The target is bacterial holo-[acyl-carrier-protein] synthase.

Target sequence: MIKGIGIDIIEIDRIGQAISKNNGFMDRIFTLNEQRLFEEKNNIMETIAGHFAAKEATAKALGTGIRNMKWKDIEILKDSLGKPYVELHNNAKTLADSMHIEQILISISHNKSNAVAQAIAI

Starting nanobody binder, numbered sequentially along the chain: QLQLVESGGGLVQPGGSLRLSCAASGFTFSDYWMAWVRQPHGKGLEYIAQIALLGSLAYYSDSVKGRFTISRDNAKNTLYLQMNSLKPEDTAMYYCAKSDPDSDNLFAYKGQGTQVTVSS

This is the structural model for those sequences.
């Protein structure tokens, strides 16, 4: 049973601007595991934007947006086949547990200009 | 104990080049963004360059973009700044700085500095 759905789209250039204008943007938004994952990709800016959109989409699927949780509480990683998945921590995990959410499915896509992500809580 | 030791500064003529080094110890170097900041005499700190954990991303202030190149060698725990086309305005004390994600003051950890003087 679907308990929530979220979608987000973001301009990749906005992510580049946020990094250049805000010392500490990456450290505030992404875990070390996520940051190392980004640096291993050929399309690093697209990947960063896609993961940010996935965090936003996940927060929307939980029904609250990012309120009362930190961006790092929603960790977007890849499995051995390269498929993105969500790992929830702290307040985000507590919220998901209270909603009886067993899994959050995500999909990420991007082109040269935009990244989009969808999250489905079940 | 955490240490950042800058070196490579000196006196150089306008249009010249210098390469700064920063030897890091006492922490896991590859876990942190690193930066170069500079302080002209009697003025505040100016952020000039930063580099991601593995060196895949680098960002520069407009004042040095195109002339300076930040790099890192994680196997040697060393941060670098290649400075080309130096101008008198680049005269400053240059500091290597470590990010601190647990602090509001990202540049709280910096070394002793190395002086760069650009003069004819």

All structures here are computed models, and the binding outcomes drawn from them are predictions rather than measurements.

Does the binder replacement L106G compromise recognition of the target?

No, predicted recognition improves greatly, and this variant becomes the template, the design on which further replacements are made. The starting binder has no reliable placement on the target, whereas the variant settles with G106 just grazing the target's loop residues N23 and G24. Glycine offers little contact, so its small size or backbone freedom may help in this sequence, though the contacts alone do not explain the gain.

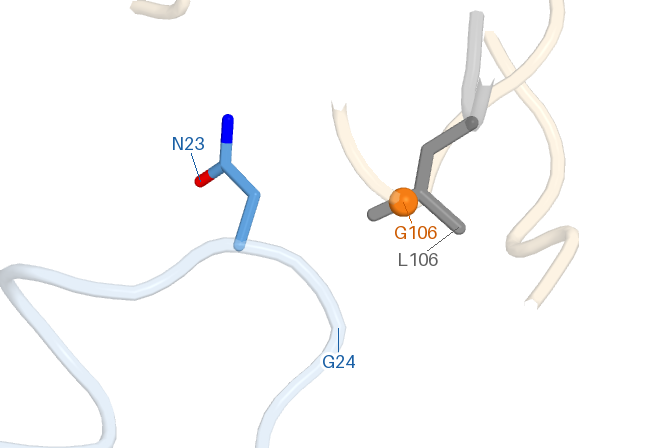
L106G beside target N23 and G24, with the old side chain in gray, the new one in orange and target residues in blue. Throughout, dashed lines are the polar contacts of just the one model drawn; only those that persist from model to model count as bonds in the text.

If the binder carried L57R, would it hold the target more firmly?

No, its predicted hold is far weaker, and the template keeps L57. That leucine rests against I44 on a target helix, a pairing of hydrophobic side chains. With arginine, the model finds no dependable way to seat the binder, perhaps because a long, charged side chain is a poor partner for this nonpolar spot.

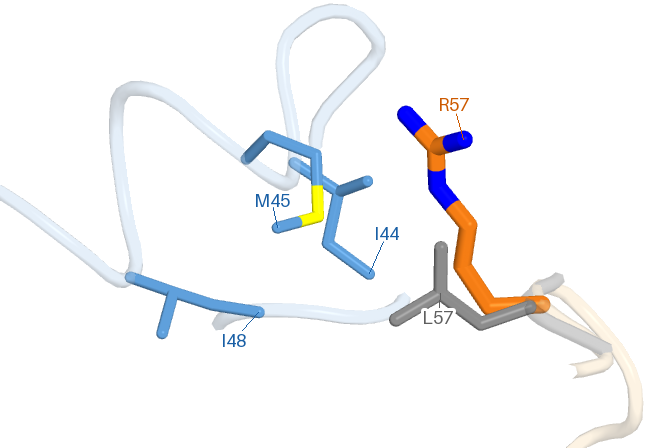
The binder's L57R replacement, with target I44, M45 and I48.

How would L53F change the binder's engagement with the target?

It sharply weakens predicted engagement and is dropped. The binder's L53 lies against target Q35 while its backbone hydrogen-bonds to target E39, and with phenylalanine the whole docking arrangement becomes uncertain. Both side chains are hydrophobic, so the likely trouble is shape: a broad, rigid ring may not fit where leucine does.

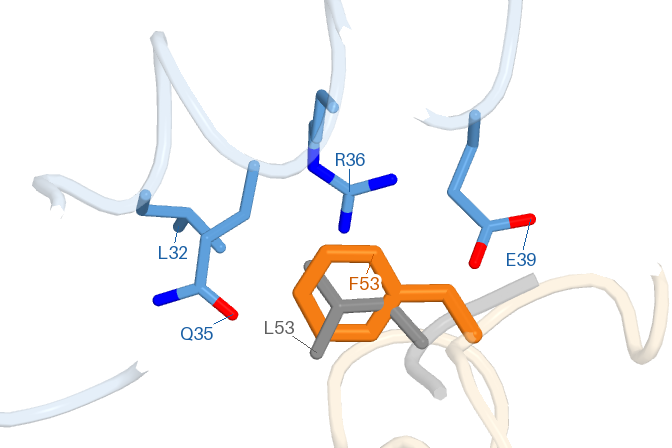
L53F shown with target L32, Q35, R36 and E39.

Before I put S56A on the order sheet, does it hurt binding to the target?

No, it is predicted to help, and A56 enters the template. Alanine keeps the packing and the backbone hydrogen bond to target E39, giving up only the bond from serine's hydroxyl to that residue. A polar group must shed water to bond at an interface, and this hydroxyl may not repay that cost.

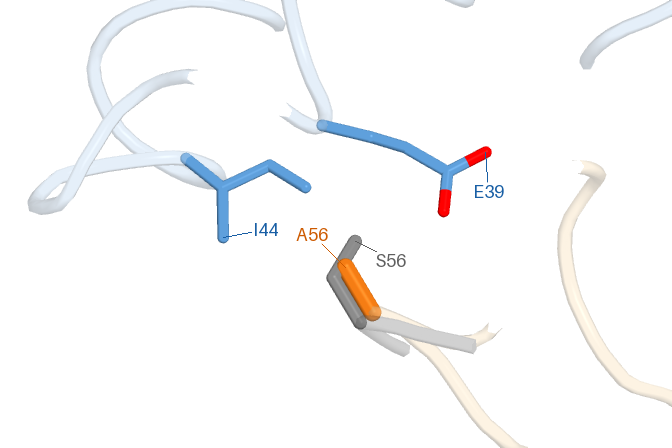
Binder position 56 in the S56A variant, near target E39 and I44.

Would you kindly tell me whether the variant with both D31G and W33S improves on the template?

No, it is predicted to be a large step backward, and neither replacement is kept. In the template, binder D31 forms a salt bridge with target R36 and touches L32, while binder W33 leans on target M26 and hydrogen-bonds to Q35. The variant has no convincing bound arrangement. Losing both a charge and a large aromatic surface plausibly explains this, but the blame cannot be divided between them.

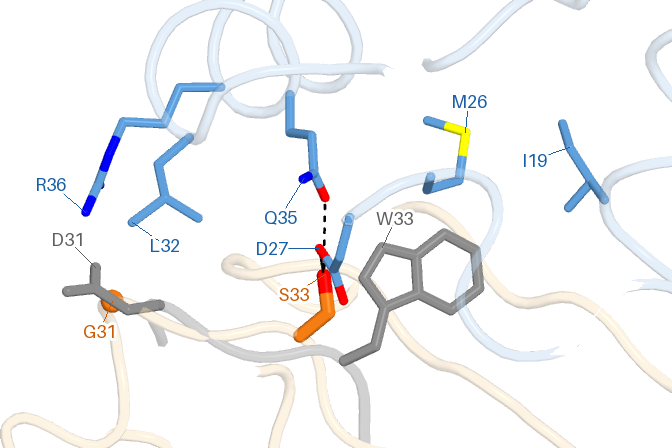
D31G and W33S, with target residues including M26, L32, Q35 and R36.

Does G55D compromise recognition of the target?

Yes, predicted recognition is badly compromised, so G55 stays. The backbone of this binder glycine hydrogen-bonds to target E39, and the aspartate variant cannot be placed with confidence. Aspartate would bring a negative charge close to that glutamate, and it may also resist a backbone shape that glycine adopts easily. Either could account for the loss.

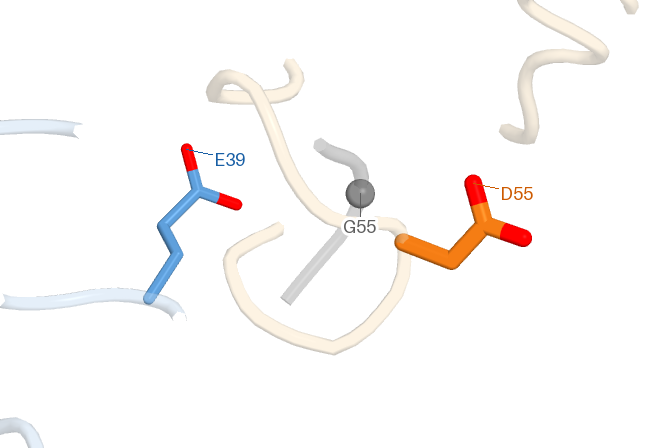
G55D laid onto the template's pose, beside target E39.

With Y59L and F107Y together, would the binder grip the target more firmly?

Yes, the modelled grip is firmer, and both replacements join the template. The binder's Y59 touches target I19 and S20, whereas the smaller L59 meets only I19. At binder position 107, tyrosine sits against target N23 as phenylalanine does. Leucine may suit the aliphatic isoleucine, and a hydroxyl may suit the polar loop, but neither replacement can be credited alone.

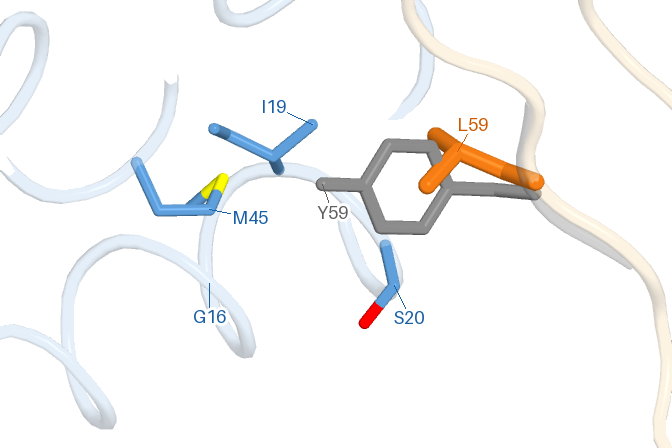
Y59L with target G16, I19, S20 and M45.

How would N105S combined with G106S change engagement with the target?

Predicted engagement is essentially unchanged, and the template keeps N105 and G106. The binder's N105 makes a backbone hydrogen bond to target N23, while S105 has no lasting contact. Next door, S106 goes beyond glycine's faint touch, pressing against target N23 and hydrogen-bonding to its backbone. The hold on this loop seems to shift along by a residue, with gain and loss perhaps cancelling.

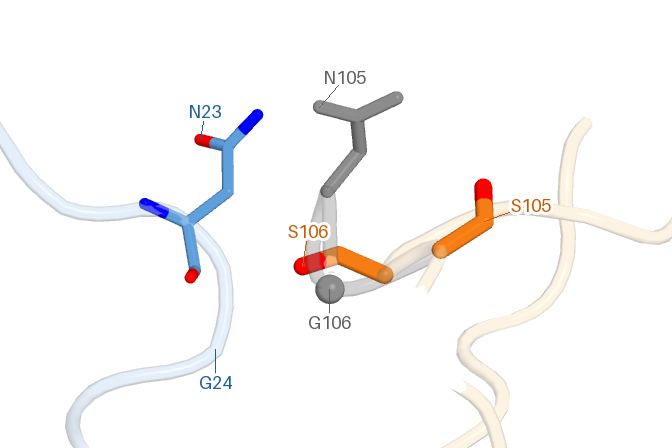
N105S and G106S next to target N23 and G24.

Before I order L53H, tell me: does it hurt binding?

Yes, predicted binding suffers, and leucine is retained. Histidine preserves the contact with target Q35 and the backbone hydrogen bond to target E39, and it even reaches target L32. Elsewhere, however, binder N105 loses its backbone hydrogen bond to target N23. The polar ring may seat the binder a little differently, so that added contact here comes at a price at the target's loop.

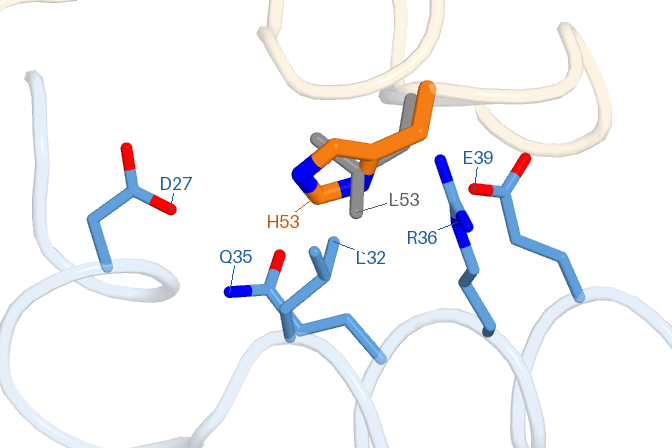
L53H among target D27, L32, Q35, R36 and E39.

Could you let me know whether the L54R variant is predicted to improve on the template?

No, it is a step backward and is set aside. The binder's L54 lies across target R36 and E39. Arginine keeps the packing and backbone hydrogen bond with E39 but loses R36, and binder A52 also comes away from E39. A positive charge might look attractive near a glutamate, yet the target's own arginine is close by and may repel it.

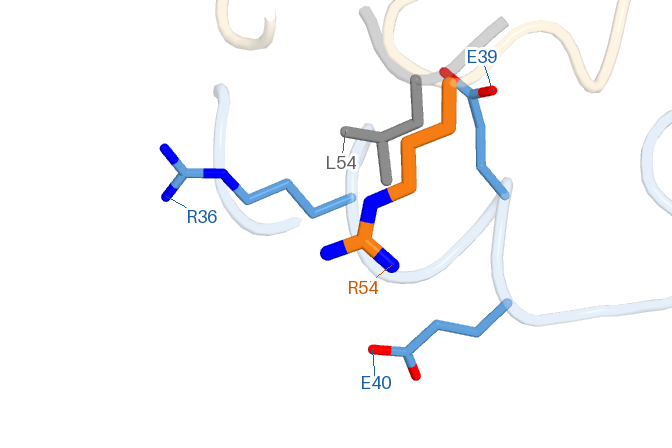
L54R alongside target R36, E39 and E40.

Does L53S compromise recognition of the target?

Yes, severely in the prediction, and the template is unchanged. Where leucine gives the binder a contact with target Q35 and a backbone hydrogen bond to target E39, serine leaves it without a well-defined position. Serine is probably too small and polar to supply the same packing. Taken with phenylalanine and histidine, this suggests that both leucine's shape and its nonpolar character matter.

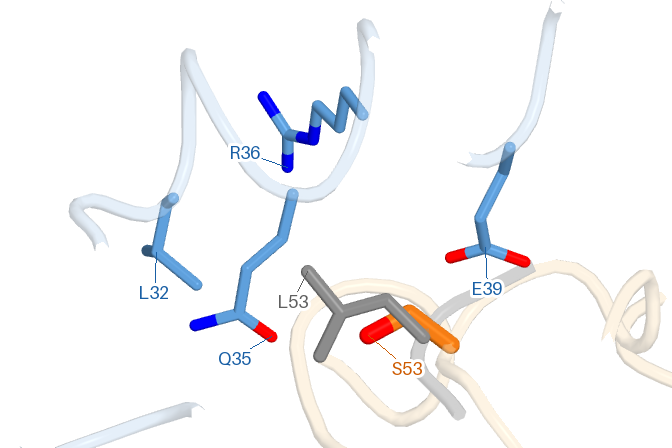
The L53S replacement, with target L32, Q35, R36 and E39.

If G106L were made in the present template, would the binder hold on more firmly?

No, it is expected to hold about as firmly as before, so G106 remains. Leucine gains packing against target N23, but binder N105 loses its backbone hydrogen bond to that residue and binder Y107 loses its contact there. The large advantage of glycine in the starting sequence does not recur. The replacements adopted since then may steady the interface enough to accommodate leucine, a reminder that a residue's value depends on the sequence around it.

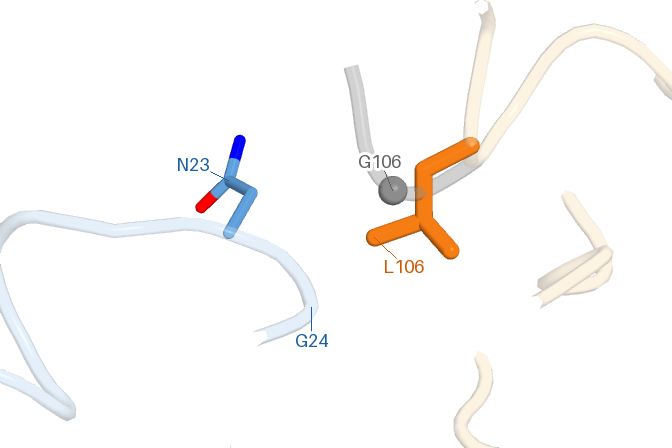
G106L near target N23 and G24.

How would D31E alter the binder's engagement with the target?

It leaves computed engagement about where it is, and D31 stays in the template. Glutamate reproduces both the salt bridge to target R36 and the contact with target L32. The site appears to tolerate a slightly longer side chain when the negative charge is preserved.

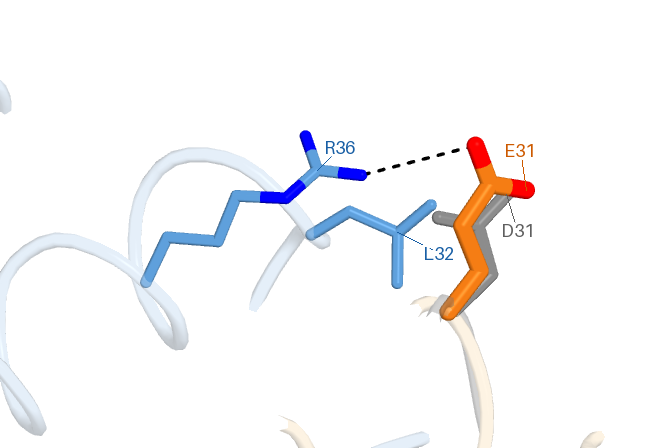
D31E shown with target L32 and R36.

Before A56S goes on the order sheet, does it hurt binding to the target?

Yes, binding is predicted to suffer, so alanine is kept. Serine restores its side-chain hydrogen bond to target E39, on top of the packing and backbone bond that both residues provide. This agrees with the earlier S56A comparison: in both sequence backgrounds, the design with the extra hydrogen bond fares worse. The contacts do not show why, though the cost of taking the hydroxyl out of water remains plausible.

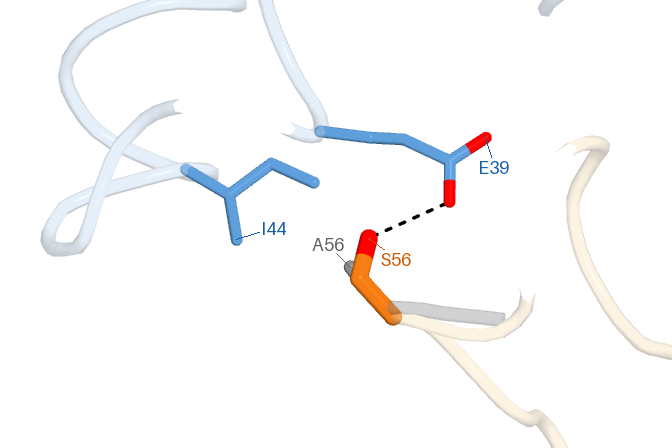
A56S beside target E39 and I44.

Would you kindly say whether the A56R variant is predicted to improve on the template?

No, the two are roughly equal, and A56 is retained. Arginine maintains the packing and backbone hydrogen bond with target E39 and adds hydrogen bonds to the backbone of target E39 and K41. There is evidently room for a long side chain, but the new bonds may only offset the cost of pinning down a flexible, well-hydrated group.

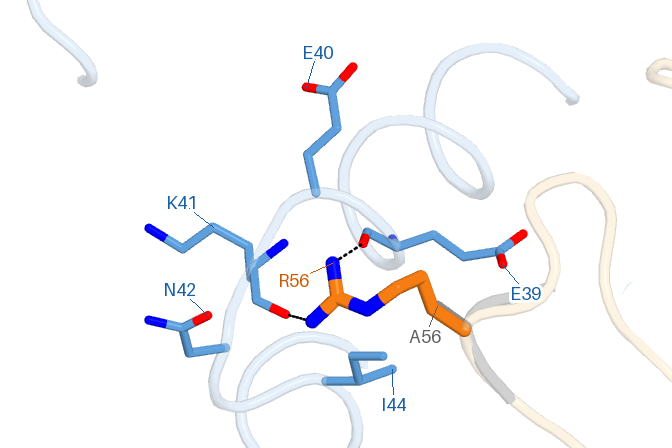
A56R with target E39, E40, K41, N42 and I44.

Does L54H compromise recognition of the target?

Yes, predicted recognition falls steeply, and L54 stays. Histidine retains the backbone hydrogen bond to target E39 but loses leucine's packing against both R36 and E39, and binder A52 loses its contact with E39 too. Arginine at this position keeps part of that packing and suffers less, which suggests that side-chain fit against the target helix matters beyond the backbone bond.

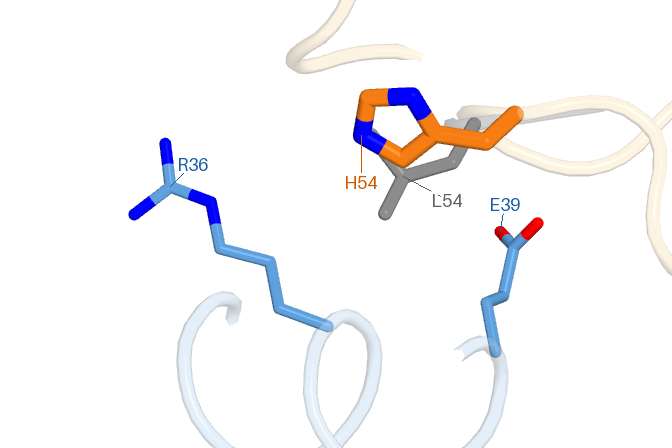
L54H next to target R36 and E39.

With both S30W and L53E, would the binder hold the target more firmly?

No, the predicted hold is much weaker, and neither replacement is carried forward. In the template, binder S30 only brushes target R36, while binder L53 meets target Q35 and bonds through its backbone to E39. The variant yields no trustworthy complex. Glutamate would put like charges close together at target E39, and the other replacements of L53 also fare poorly, but the bulky tryptophan could contribute as well.

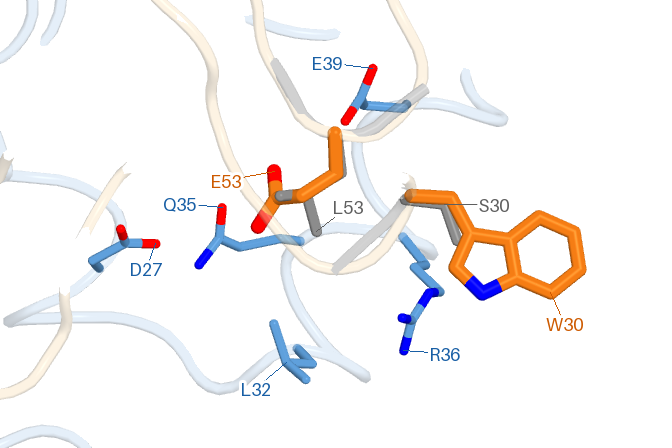
S30W and L53E laid onto the template's pose, with target D27, L32, Q35, R36 and E39.

Which design comes out best overall?

It is the template carrying S56A, Y59L, L106G and F107Y. It ranks far above the starting binder, and its interface is predicted with confidence.

Final sequence: QLQLVESGGGLVQPGGSLRLSCAASGFTFSDYWMAWVRQPHGKGLEYIAQIALLGALALYSDSVKGRFTISRDNAKNTLYLQMNSLKPEDTAMYYCAKSDPDSDNGYAYKGQGTQVTVSS

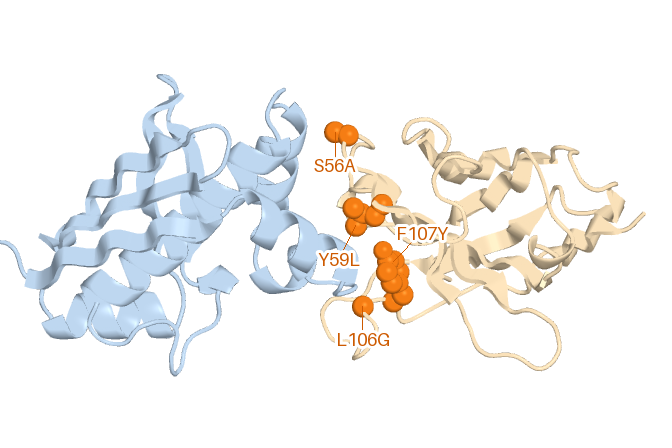
The whole final complex, with the target in pale blue, the binder in pale orange and the side chains that differ from the start as orange spheres.

What does this target want from a binder?

The predictions favor a binder whose residues 52 to 56 gather around target E39, with A52 resting against it and the backbone of positions 53 to 56 hydrogen-bonding to it. Leucine is the preferred side chain among those tried at binder position 53, against target Q35, and at 54, against target R36 and E39. Glycine is favored at binder position 55 and leucine at 57, while alanine suffices at 56 and arginine does about as well there.

Around this core, the favored models have an acidic binder residue at 31, either aspartate or glutamate, paired with target R36. Binder W33 meets target M26 and Q35, binder L59 touches target I19, and binder S99 hydrogen-bonds to target D27. Target N23 is held by the binder's Q50, N105 and Y107, though the separate worth of these surrounding contacts is untested. Binder position 106 is best left as glycine, which helps greatly in the starting sequence, even if the final background is more tolerant.

The predictions argue against rings or polar side chains at binder position 53, arginine or histidine at 54, aspartate at 55, serine at 56, arginine at 57, and stripping D31 and W33 together. Overall, they favor preserving well-fitted nonpolar side chains and the backbone bonds to target E39 over adding side-chain hydrogen bonds.